# Designing a minibinder against a haloacid dehalogenase-like hydrolase

The target is a haloacid dehalogenase-like hydrolase from Lachnospiraceae.

Target sequence: MQEKLKKIKVLFGDVDNTLLCLKMYNEAGKRIVGFEDANDWLKYNINNNAYIKCQAPRGVKNLIDDLHFNQGVKIYGLTECSNSFEYNSKYNRLRECYPGVFEHHGDLISTESRHKKVLIMKMIAERDGYNMDEIMFIDDSYTEIMEAFGAGILSMHTTEVMERFMK

Starting binder: SLRLISITNPDGTISTDKEDTDVLKNGIVDFDDIFGGEDDEMTPEQFESATKQLKFASKADDLAKSKGKTAIFKKV

In silico complex, binder last:
């Protein structure tokens, strides 16, 4: 693992429950972990801004800060946003939680649909001249992780990031 | 910037099917242009413009995959 991390030049991270730990509650005070209907998510986020009180999970922040500040790794958020309000909410909170890491809107990339993250990563790699063994991907979806792994990208589920980098 | 330069067959040759060559007409994605703002919030219009370029890339990828082919983007 250490030898693979030394080769990394760029990291792409999912936002929801990866770079930012969501804390959402319904009107009855019961914890919400997700929405089955996209319209309910949109309504919740517009009314509450789900990101304004989020915090960076410690193990993820340790990895991001170490790679960026000690190894010069470029960091992108790579997420699906339904609208500009969601994009701006994520971007603004990322700047607060990761000082000095997210400095331009281009540092947060919104995919138009699920399962297009590998496409985006390969396009950025072509633009900037990265080899596949220079890319790292972190996400809390095993489906997305398996797709990135199949593309030759160093892929780590958020729980593994927390396990490896809490200290 | 990136340009869609080909839809490529599994054997590595470039597809000449009309549908595959027609998709190349709209060929540019520019991530610096799409999301490149300083500290200003992205307007709904800017977000919609950004998603149009990514929708193009996604459609080309879907078209290629539906036929067992690959969409190739290259830096320009």
């Amino acid at each position: 693992m250490q030898e693979k991390l030394k080769k990394i030049k760029v990291l792409f991270g999912d936002v929801d429950n990866t770079l930012l730990c969501l804390k959402m509650y319904n009107e009855a005070g019961k914890r919400i972990v997700g929405f089955e209907d996209a319209n309910d998510w949109l309504k919740y986020n517009i009314n509450n801004n789900a990101y304004i009180k989020c915090q960076a999970p410690r193990g993820v922040k340790n990895l991001i800060d170490d790679l960026h500040f000690n190894q010069g790794v470029k960091i992108y958020g790579l997420t699906e946003c339904s609208n500009s309000f969601e994009y701006n909410s994520k971007y603004n909170r990322l700047r607060e939680c990761y000082p000095g890491v997210f400095e331009h809107h281009g540092d947060l990339i919104s995919t138009e649909s699920r399962h297009k993250k590998v496409l985006i990563m390969k396009m950025i790699a072509e633009r900037d001249g990265y080899n596949m063994d220079e890319i790292m991907f972190i996400d809390d979806s095993y489906t997305e992780i398996m797709e990135a792994f199949g593309a030759g990208i160093l892929s780590m589920h958020t729980t593994e990031v927390m396990e490896r980098f809490m200290k | 910037s990136l340009r869609l330069i080909s839809i490529t067959n599994p054997d590595g040759t470039i597809s000449t099917d009309k549908e595959d060559t027609d998709v190349l007409k709209n060929g540019i994605v520019d991530f610096d242009d799409i999301f490149g703002g300083e500290d200003d919030e992205m307007t709904p219009e800017q977000f919609e413009s950004a998603t149009k370029q990514l929708k193009f890339a996604s459609k080309a990828d879907d078209l290629a995959k539906s036929k067992g082919k690959t969409a190739i983007f290259k830096k320009v």

Every structure and outcome here comes from computational prediction, with nothing measured in an assay.

## D to E at position 32, S to Y at position 58

Does this variant bind worse than its parent, the starting design? Yes, it is predicted to be worse. Binder D32 forms a salt bridge with target R127, which the longer E32 only grazes. In the binder's third helix, Y58 reaches target T111, L119 and I120 but gives up serine's hydrogen bond to E112. Either loss could matter, and the parent stays.

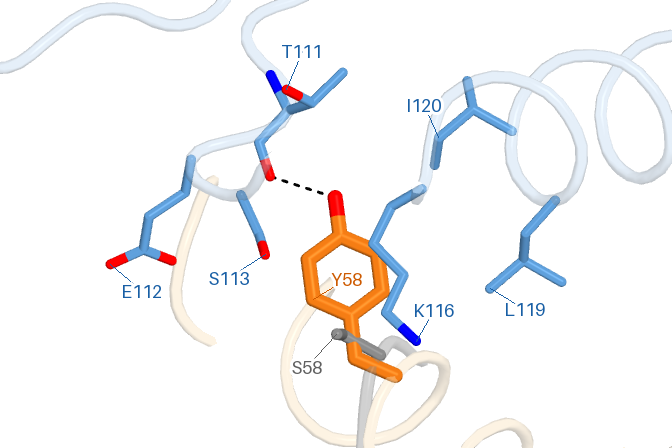
S to Y at position 58 near target T111, E112, K116, L119 and I120, with the old side chain gray, the new one orange and target residues blue. Here and below, any dashes link polar atoms that lie close in one sampled model; the text counts only contacts that most of the models share.

## L to K at position 4

Does binding get worse or better with this substitution? Better, the prediction says, and the variant becomes the parent. Neither side chain at this first-strand position steadily touches the target, so the effect is presumably indirect. Binder F35 gains contact with target I120 and M123, and F31 with R127, while L2 leaves that same target helix.

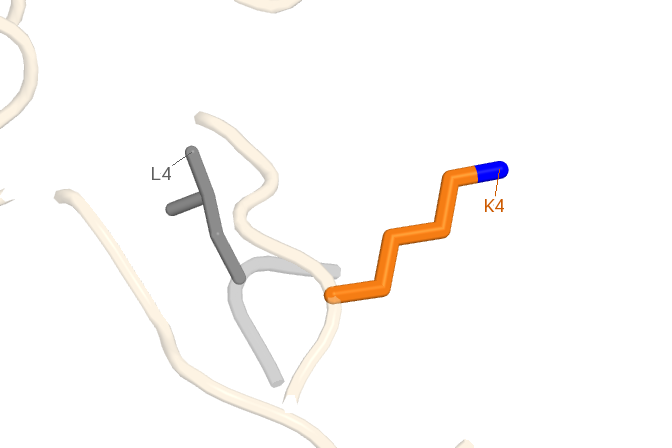
L to K at position 4, with no target residue close enough to draw.

## T to N at position 51

Would this substitution strengthen the binder's grip? No, predicted binding stays roughly where it is. In the third helix, N51 rests against target E112, which threonine only brushes, but binder S58 loses its hydrogen bond to E112. The changes may cancel, and the parent stays.

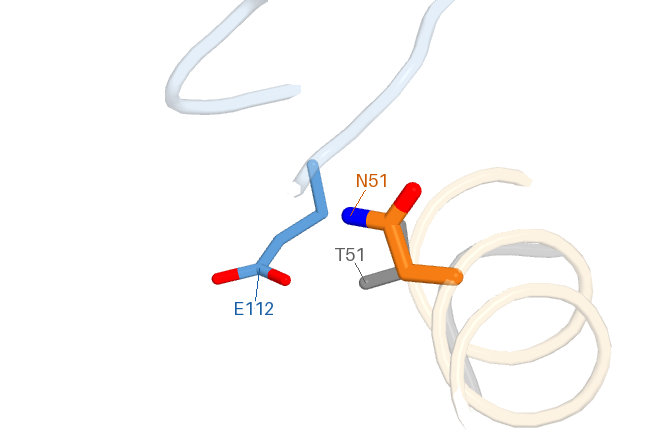
T to N at position 51, beside target E112.

## F to L at position 35, D to A at position 39

Suppose someone calls this variant a better binder: should we agree? No, it is predicted to bind far worse, with no reliable placement on the target. In the parent, binder F35 covers target I109, I120, M123 and I124, a hydrophobic patch that leucine may fill less well. The binder's loop residue D39 bonds to target H105 through backbone atoms, which alanine retains. That makes position 35 the likelier cause, though this trial cannot separate them. Both substitutions are dropped.

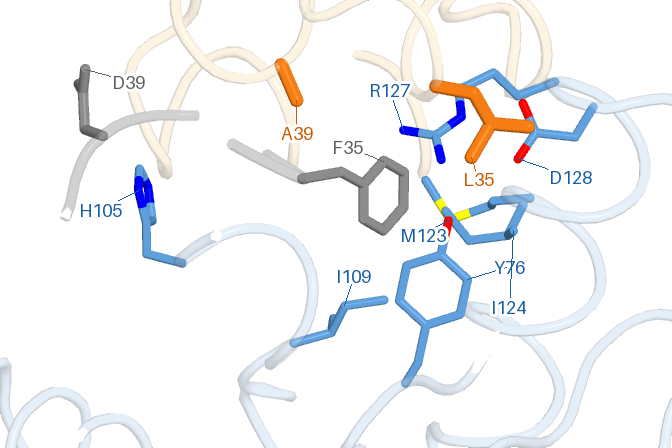
F to L at position 35 and D to A at position 39, laid onto the parent's pose near target H105, I109, M123 and I124.

## R to H at position 3, L to H at position 54

Is this variant a weaker binder than the parent? Yes, far weaker in the model, so the parent remains. Binder H3 loses arginine's salt bridge to target E126. Binder H54 keeps leucine's contact with target I120 and adds a hydrogen bond to the S110 backbone, but a polar ring may be a poor partner for isoleucine.

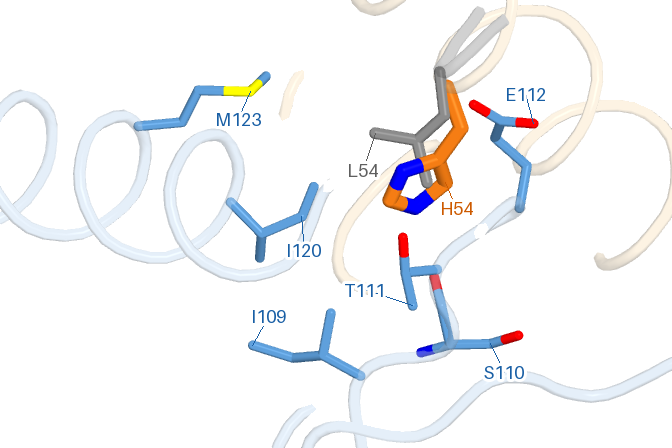
L to H at position 54, near target S110, E112 and I120.

## F to G at position 31, S to F at position 58

Which way does binding move with this pair? It is expected to get far worse, with no dependable bound structure, and the pair is discarded. Glycine removes the binder ring that lies against target M123 and R127, and may loosen the second helix. F58, like tyrosine earlier, puts a bulky ring where the binder's small serine bonds to target E112.

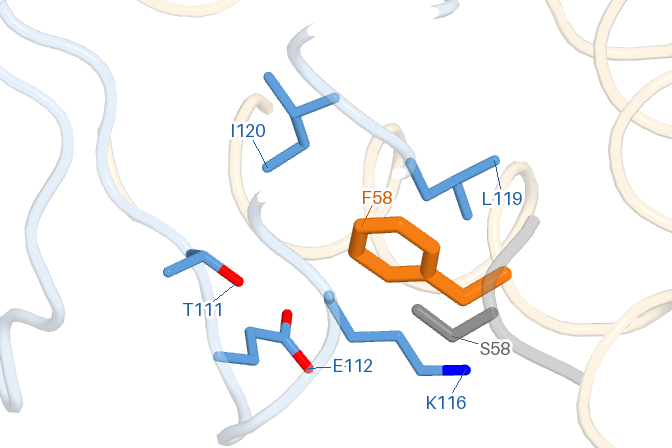
S to F at position 58, near target E112, K116, L119 and I120.

## E to L at position 41, F to Q at position 73

Would these substitutions tighten the grip? No, the modelled grip weakens greatly, and the binder finds no convincing position. Leucine replaces a binder loop glutamate that meets the polar target N88. Glutamine replaces the third-strand ring resting on target L119 and M123. Each plausibly mismatches its surroundings, and neither is kept.

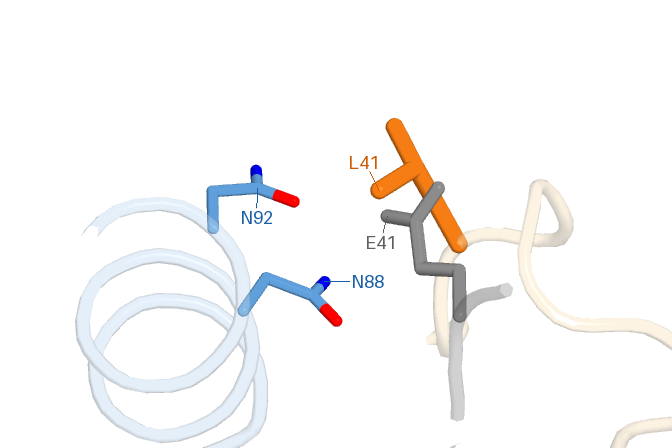
E to L at position 41, near target N88 and N92.

## L to E at position 54, F to Y at position 73

Should we accept the claim that this variant binds better? No, the prediction is far worse, and its placement is uncertain. Binder E54 brings a charge to where leucine meets target I120, while Y73 adds a hydroxyl to the ring beside target L119 and M123. Burying polar groups is costly, which may explain the result. The parent stays.

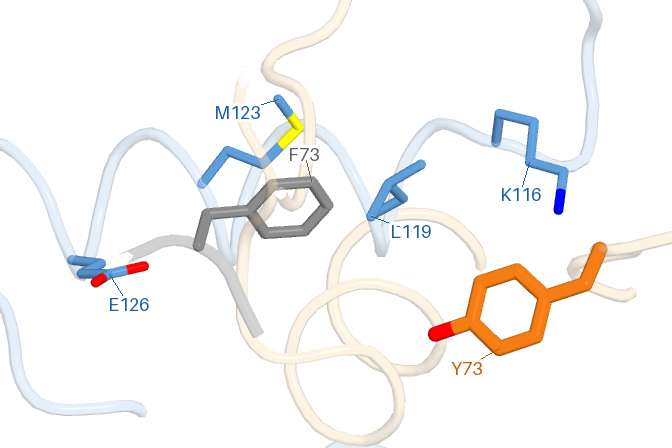
F to Y at position 73, laid onto the parent's pose near target L119, M123 and E126.

## P to Q at position 44, A to V at position 57

Does this variant bind less well than the parent? No, they are predicted to be comparable. Binder Q44 hydrogen-bonds to target S84, and V57 settles against target L119 and M123, where proline and alanine make only glancing contact. The added contacts bring no evident gain, and neither substitution is carried forward.

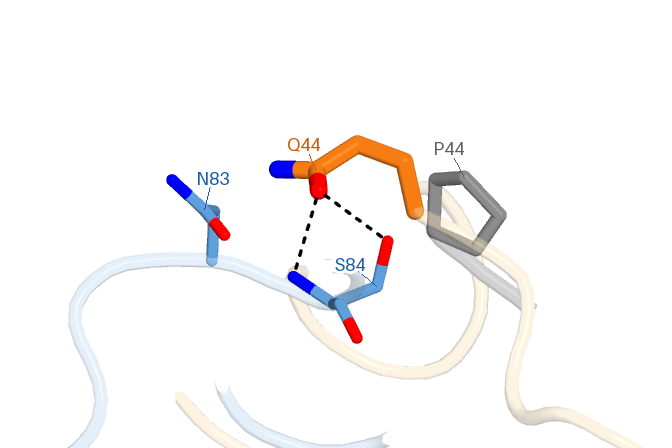
P to Q at position 44, beside target N83 and S84.

## A to L at position 71, I to T at position 72

Is binding better or worse with this pair? Better, by prediction, and the variant becomes the parent. Neither original third-strand residue steadily contacts the target. Afterwards binder L71 just brushes target L119 and T72 still makes no steady contact, so the contacts do not explain the gain.

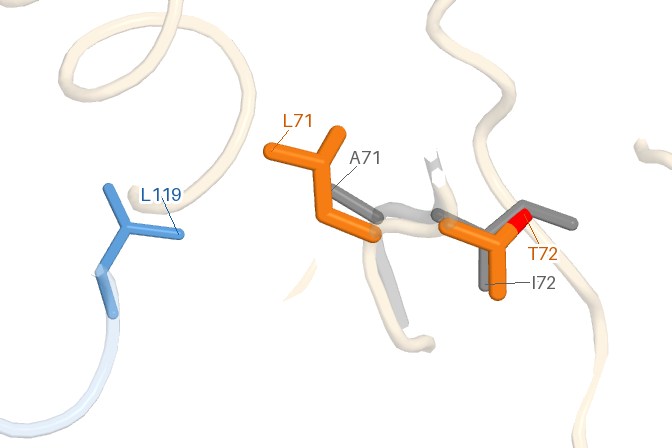
A to L at position 71 and I to T at position 72, near target L119.

## T to V at position 8, T to N at position 51

Would these substitutions strengthen the hold on the target? Yes, predicted binding strengthens, and both are carried forward. Binder position 8 has no steady target contact before or after, and position 51 only skims target E112. Elsewhere, binder T72 and the F73 backbone gain hydrogen bonds to target E126, as R3 loses its salt bridge there. N51 alone makes little difference in an earlier parent, which hints at a role for V8 without isolating it.

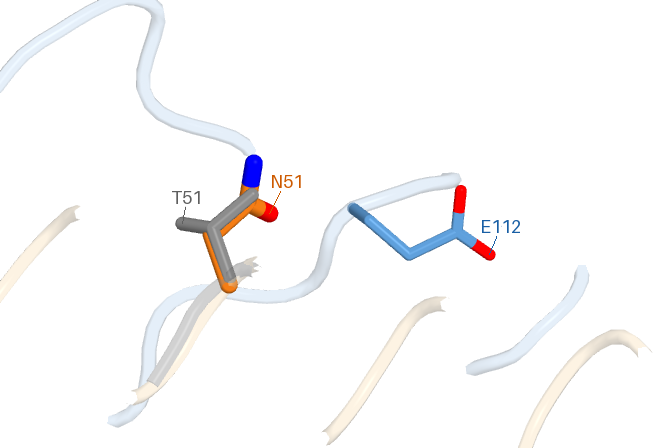
T to N at position 51, next to target E112.

## F to E at position 35, L to I at position 54

Can we agree that this variant outperforms the parent? No, its computed binding is far worse, and it is set aside. Binder E35 gains a salt bridge with target R127 and a hydrogen bond to Y76, but abandons the hydrophobic patch that phenylalanine covers. Binder I54 keeps target I120 and trades M123 for T111. The new polar bonds apparently cannot repay the lost packing.

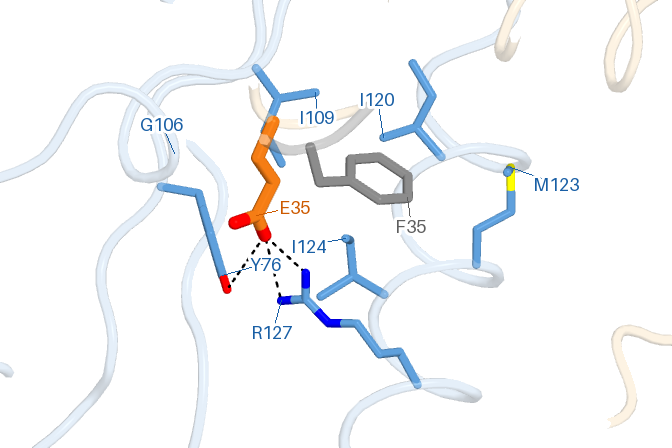
F to E at position 35, near target Y76, I109, I120, M123, I124 and R127.

## L to F at position 54, F to E at position 73

Is this variant the poorer binder? Yes, far poorer as modelled, with no trustworthy docked arrangement. Binder F54 stays hydrophobic but may crowd the space leucine fills against target I120 and M123. Binder E73 puts a negative charge by target L119 and M123, close to the acidic E126. The parent remains.

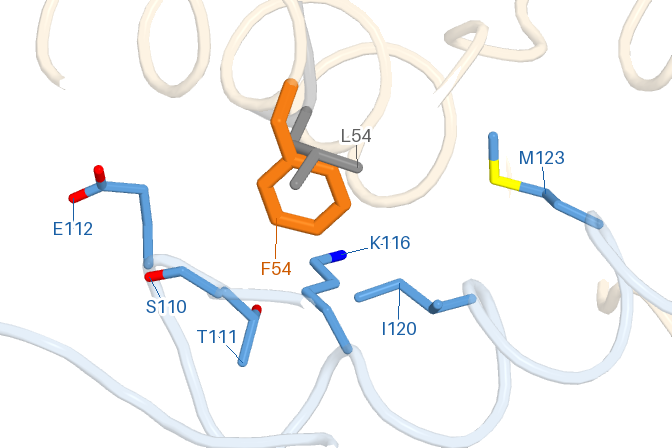
L to F at position 54, near target T111, I120 and M123.

## F to L at position 47, F to M at position 73

Does this pair help or hurt binding? It is predicted to hurt greatly, so the parent stays. Binder F47 spans target C81, S82, N83, S84 and Y87, whereas leucine reaches only N83. Binder M73 holds target M123 but loses L119 and the backbone bond to E126. Binder D61 also loses its salt bridge to target K116. Hydrophobicity alone seems insufficient without the rings' breadth.

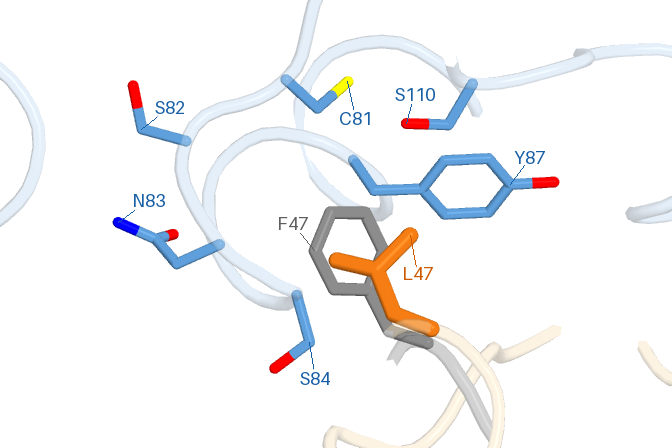
F to L at position 47, near target C81, S82, N83, S84 and Y87.

## D to E at position 40

Would this substitution firm up the grip? No, predicted binding is about the same, and the parent is kept. The binder's loop aspartate lightly touches target Y91, R95 and H105, and glutamate just reaches Y91 and H105. Keeping the charge at such a peripheral position probably disturbs little.

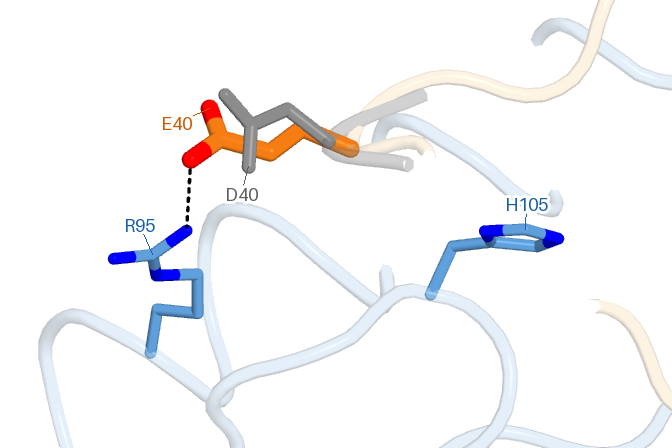
D to E at position 40, near target R95 and H105.

## What this target wants from a binder

The best design is predicted to bind far better than the start, with a confidently modelled interface. It carries L to K at position 4, T to V at position 8, T to N at position 51, A to L at position 71 and I to T at position 72.

Final binder: SLRKISIVNPDGTISTDKEDTDVLKNGIVDFDDIFGGEDDEMTPEQFESANKQLKFASKADDLAKSKGKTLTFKKV

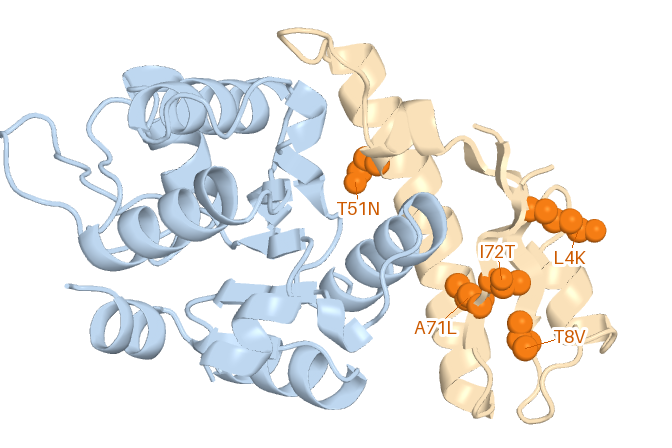
The whole final complex, with the target pale blue, the binder pale orange and side chains that differ from the start as orange spheres.

The predictions favor a hydrophobic center, with binder F31, F35, L54 and F73 covering target I109, L119, I120, M123 and I124, and a broad ring at binder position 47 against target C81 to S84 and Y87. Around it, they favor a small hydrogen-bonding S58 for target E112, acidic D61 and D62 for target K116, and T72 and the F73 backbone for target E126. Backbone bonds tie the binder's loop at D39 and M42 to target H105 and N88.

They argue against shrinking the rings, putting charge into the center, reshaping L54 or placing bulk at position 58, although each warning comes from paired substitutions. The predicted gains come from positions with little or no direct contact, so the approach they favor is to preserve the center and vary the residues around it.